Designing a nanobody against a helicase helix-turn-helix domain

How can a binder grip a surface where charged groups lie right beside greasy ones? This site, on a helicase helix-turn-helix domain-containing protein from Clostridiaceae, mixes glutamates and lysines with aliphatic and aromatic side chains, spread over helices and loops. A partner has to cover nonpolar carbon while leaving the polar groups satisfied.

Target sequence: MAGEKRKKVIIDNETRKVDEIAIDMLKNNIKIDEVSKEIEVSISTILGYVTDYIKEFGENGFNINLNDFYNEEEEETILKAINKVGYEKISLIKKELPDYIKYEAIRAVILKEFFKA

Starting nanobody: QVQLVETGGGLVQAGGSLRLSCATSGFTSRLYNSGWYRQAPGKERELVASIILSSLTEYADSVKGRFTISRDNAKNTISLEMNSLKPDDTAVYYCNIRDPGRGREDNWGQGTQVTVSS

Both chains are numbered sequentially, with no antibody numbering scheme. All structures here, and all verdicts on whether a substitution helps, harms or preserves binding, come from computation rather than measurement.

In the starting model, the binder's CDR1 reaches target I54, N83, Y87, E113 and F114. Its CDR2 lies against the target's helical residues E76, L79, K80, N83, E113 and K116, and its CDR3 meets target N83 and Y87. Each variant is made from the best design so far and compared with it.

1. With I52->N/S54->Q/R98->G, predicted binding is much weaker. In the starting binder, I52 rests against target L79 and N83, S54 hydrogen-bonds to target E113, and R98 to target N83. The variant cannot be placed reliably on the target, and the three substitutions cannot be judged separately. The starting design stays.

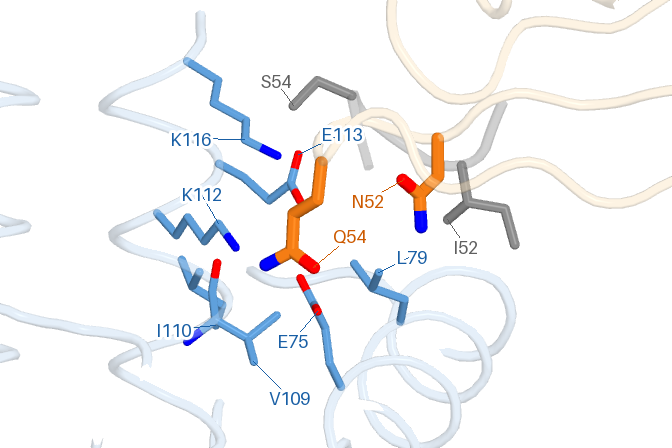
S54->Q and I52->N, laid onto the earlier design's pose near target L79, E113 and K116, with old side chains gray, new ones orange and target residues blue. Each close-up shows one of several predicted models, with close polar atoms joined by dashes; only those that persist from model to model count as bonds in the text.

2. G101->S, in CDR3, comes out ahead in the prediction. Glycine only grazes target Y87 and E88, whereas serine settles against both and hydrogen-bonds to their backbone. A small polar residue seems well suited to the exposed peptide groups of this target loop. S101 is carried forward.

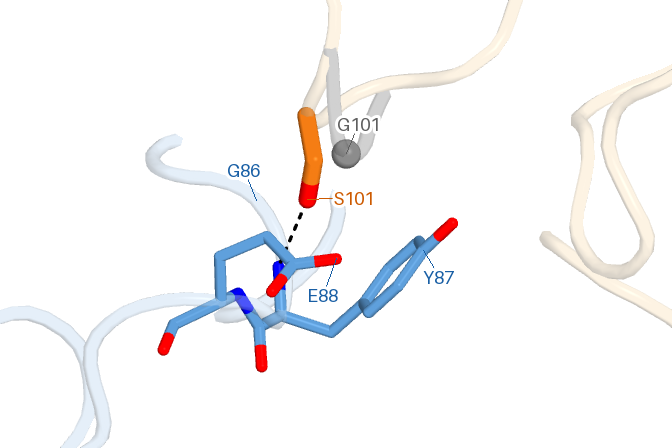
G101->S beside target G86, Y87 and E88.

3. R30->K/L53->G/S101->Y is predicted to be deleterious. Lysine loses the arginine's hold on target F114 and the I54 backbone, and glycine gives up most of the leucine's contact with target E113. Tyrosine still bonds to target Y87 and E88, backbone to backbone. The pose shifts: CDR3 gains contacts, but binder L31 leaves target Y87, E113 and F114. The trade appears unfavorable, and none of the three is kept.

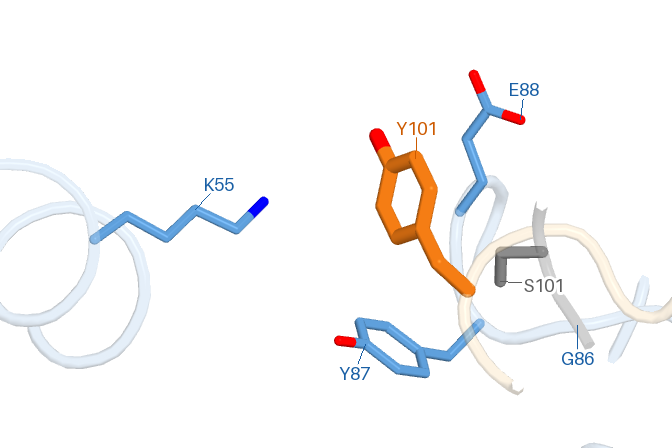
S101->Y near target K55, G86, Y87 and E88.

4. L31->M/L53->I/P100->R is expected to reduce affinity sharply. The original residues, one from each CDR, together cover target Y87, E113 and F114. Their replacements yield no dependable model of the complex, so the damage cannot be traced to any one of them. All are discarded.

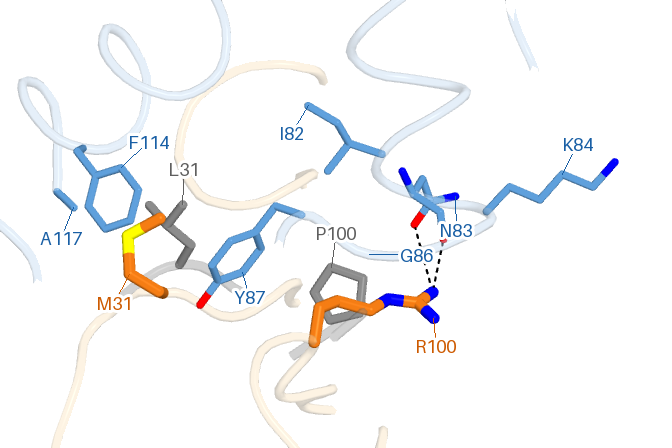
P100->R and L31->M near target N83, Y87 and F114.

5. Under L53->V alone, the modelled interaction gets far weaker, and leucine stays. Binder L53 lies against target E113, whose side chain offers nonpolar carbon beneath its charge. Valine is shorter and branches closer to the backbone, so it may fit this spot poorly, though the variant gives no trustworthy pose to confirm this.

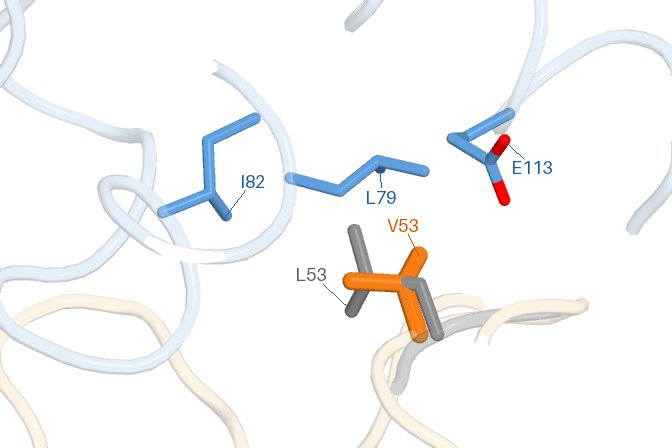
L53->V near target L79, I82 and E113.

6. S55->M falls far behind in the prediction and is dropped. The binder's serine hydrogen-bonds to target E113 and K116. Methionine is bulkier and has no hydroxyl to offer these charged groups, which plausibly explains why no settled binding mode emerges.

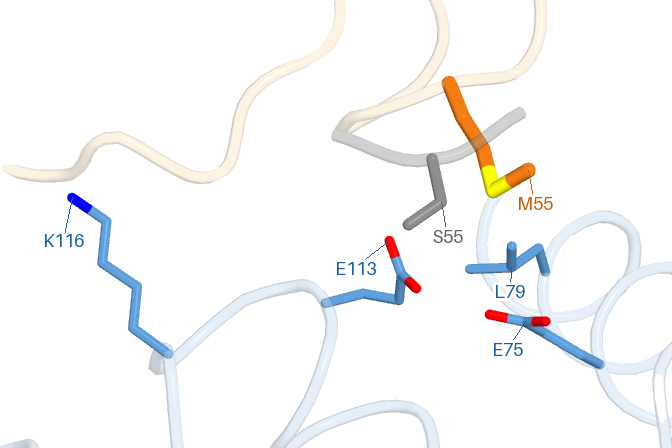
S55->M near target L79, E113 and K116.

7. With P100->A, predicted binding is stronger. Alanine keeps the proline's contact with target Y87 and adds a backbone-to-backbone hydrogen bond to it. Binder S101 now pairs its own backbone with those of target Y87 and E88, and binder E58 regains a salt bridge to target K80, while some contacts lapse, including binder D99's bond to target Y87. Removing the proline ring probably lets CDR3 align better with the target loop. A100 is retained.

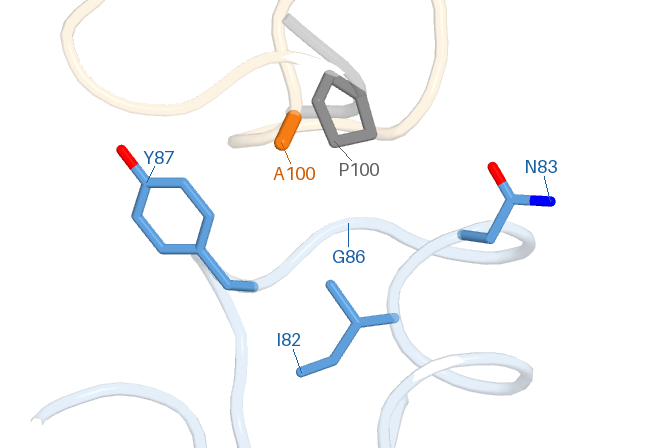
P100->A near target N83, G86 and Y87.

8. G103->W, further along CDR3, is predicted to be deleterious. Glycine brushes target G86, and the much larger tryptophan merely brushes target V85, apparently finding no pocket to fill. Binder R30 also loses a hydrogen bond to the target K55 backbone, but these small changes do not clearly explain the result. Glycine stays.

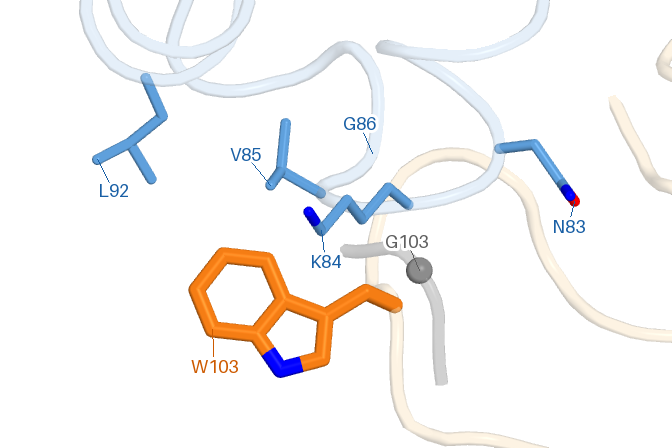
G103->W near target V85 and G86.

9. For L56->G, in CDR2, predicted binding is much weaker. The binder's leucine spans target E76, L79 and K80, covering a hydrophobic residue and probably the carbon stems of its charged neighbors. Glycine has no side chain to do this, a likely reason that the variant lacks a credible pose. Leucine is kept.

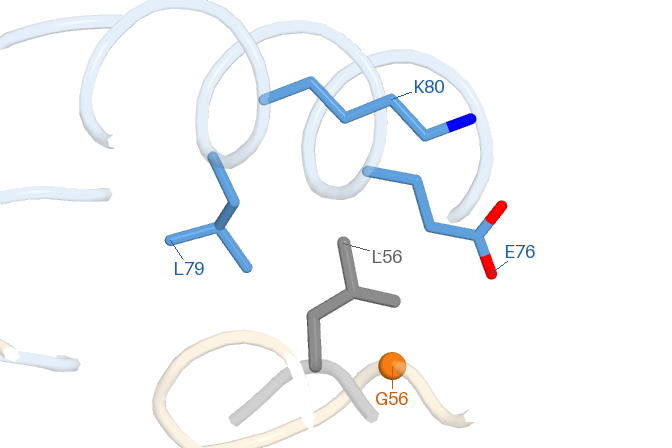
L56->G beside target E76, L79 and K80.

10. L53->K is expected to reduce affinity greatly and is set aside. Lysine could in principle pair with target E113, which the leucine contacts, yet no reliable complex results. Taken with the valine variant, this suggests that the position depends on leucine's particular nonpolar shape, and that an opposite charge is no replacement.

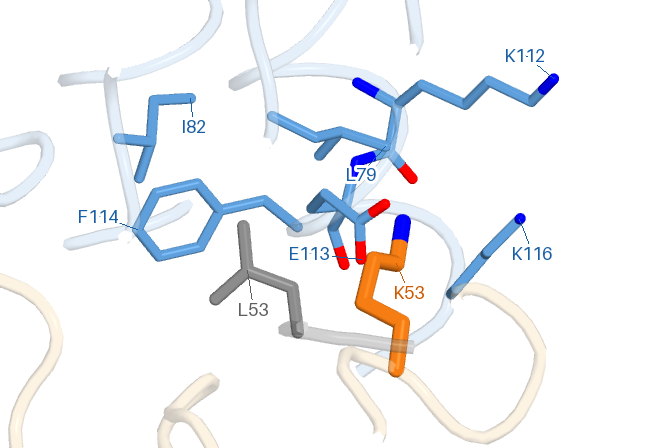
L53->K, laid onto the earlier design's pose near target I82, E113 and F114.

11. R102->K, in CDR3, is predicted to be neutral. Arginine touches target E88 and forms a salt bridge with it, while lysine keeps only the touch. Binder R30's bond to the target K55 backbone also disappears. Neither interaction seems to contribute much, and the best design so far is unchanged.

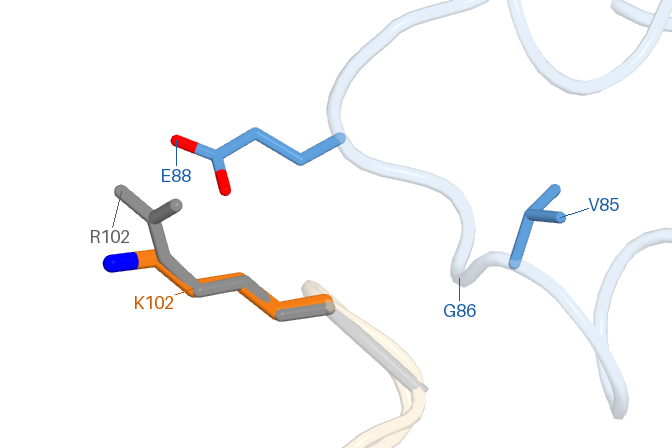
R102->K near target V85, G86 and E88.

12. With I52->L, the modelled interaction gets weaker. Isoleucine meets target L79, K80 and N83, but its isomer misses L79. Moving the branch point thus seems to cost a useful hydrophobic contact. Binder R30's bond to target K55 goes too, though it also went in the neutral variant above. I52 remains.

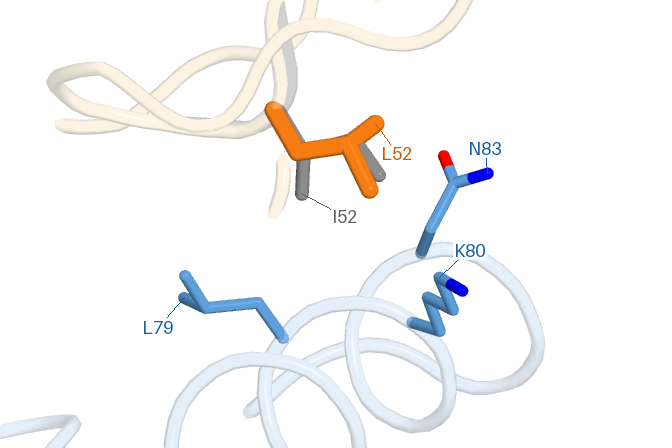
I52->L beside target L79, K80 and N83.

13. R102->L leaves predicted binding about the same and is not adopted. Leucine still lies against target E88, with no salt bridge, and binder R30 again lets go of target K55. A positive charge appears unnecessary here, perhaps because water competes well for an exposed ion pair.

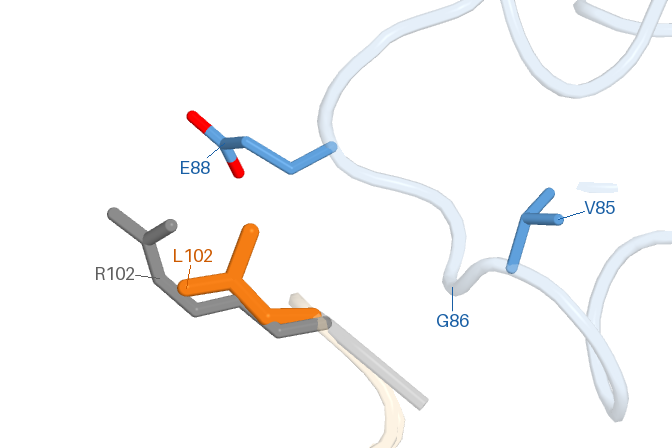
R102->L near target V85, G86 and E88.

14. L53->N/S54->R/R102->S comes out far behind in the prediction, so none of it is kept. It replaces both binder L53 and S54 at target E113 and removes the salt bridge to target E88, leaving no convincing pose. Given the tolerance seen at position 102, the CDR2 substitutions are the likelier cause, although neither is isolated here.

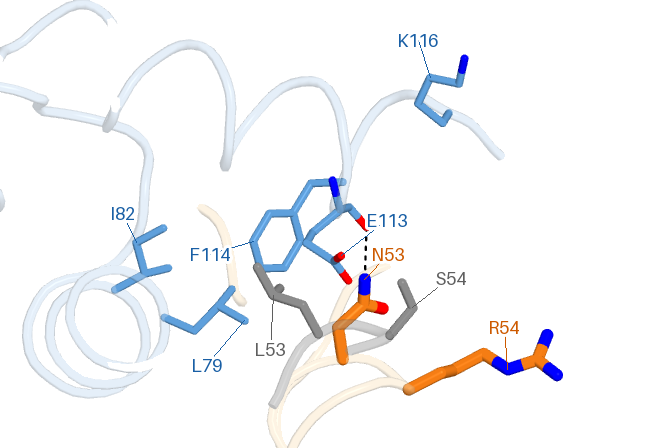
L53->N and S54->R near target I82, E113 and K116.

15. S54->N/R102->G/R104->G is expected to enhance affinity. Asparagine preserves the serine's backbone hydrogen bond to target E113, exchanges a bond to that residue's side chain for one to its backbone, and leans against target K116. G102 gives up target E88 and only skims target V85, G86 and Y87, while position 104 has no lasting contact before or after. Binder R30's bond to target K55 is lost. The gain could come from asparagine, from removing the arginines, or from both. All three are carried forward.

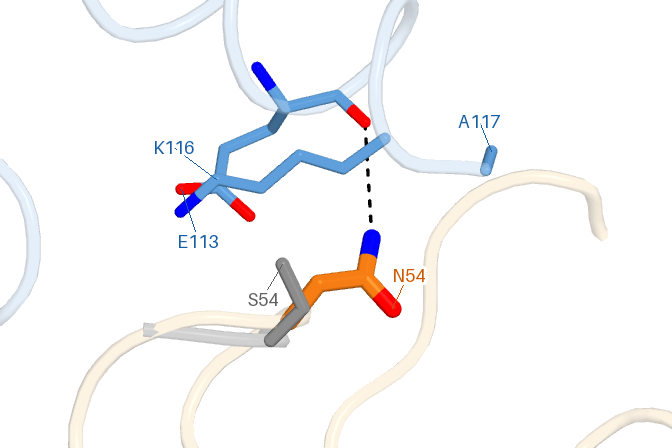
S54->N beside target E113, K116 and A117.

16. After N54->R, predicted binding is much weaker. Arginine keeps the backbone bond to target E113, but its other hydrogen bond moves from the E113 backbone to that of target K116, and it extends to target A117. The contacts alone do not explain so large a drop, though a long cation may sit poorly beside the target's lysine. Asparagine stays.

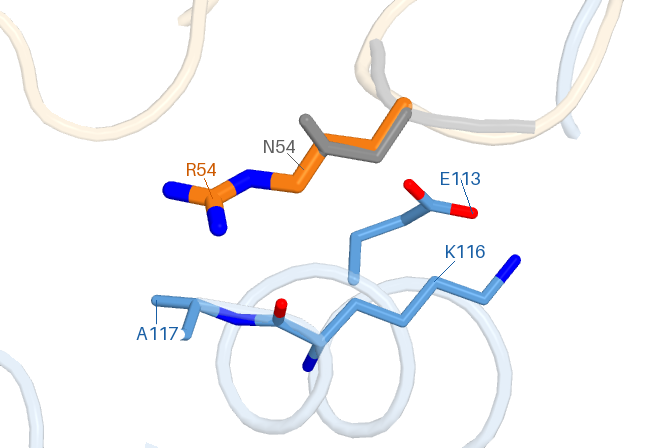
N54->R beside target E113, K116 and A117.

The best design overall is variant 15, which differs from the start by S54->N/P100->A/G101->S/R102->G/R104->G. Its predicted binding is far stronger than the starting nanobody's, and its interface is modelled with confidence.

Final nanobody: QVQLVETGGGLVQAGGSLRLSCATSGFTSRLYNSGWYRQAPGKERELVASIILNSLTEYADSVKGRFTISRDNAKNTISLEMNSLKPDDTAVYYCNIRDASGGGEDNWGQGTQVTVSS

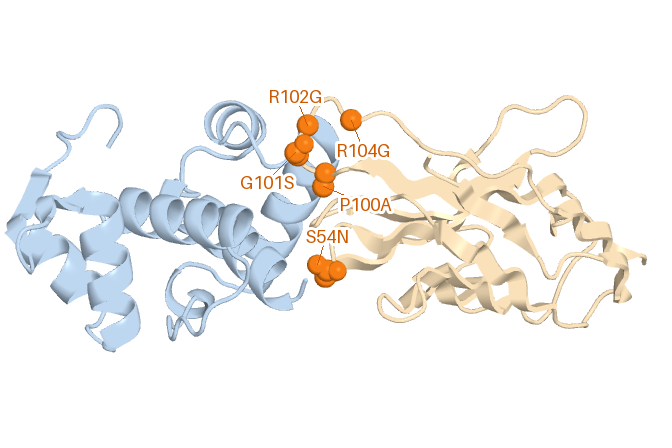
The whole final complex, with the target pale blue, the binder pale orange and side chains that differ from the start as orange spheres.

Against this target, the predictions favor a closely fitted CDR2. Aliphatic binder side chains cover the helical surface: I52 and L56 around target L79, and L53 against target I82 and E113. Compact polar residues, N54 and S55, serve target E113 and K116. In CDR3, the predictions favor small residues, A100 and S101, whose backbone pairs with target Y87 and E88, while position 102 needs no charge.

The modelled interface also rests on binder L31 against target Y87, E113 and F114, R30 at target I54 and F114, N33 and R98 bonding to target N83, and E58 pairing with target K80, though none of these is tested alone. The predictions argue against reshaping the side chains at binder positions 52 and 53, stripping the one at 56, or placing arginine at 54, methionine at 55 or tryptophan at 103.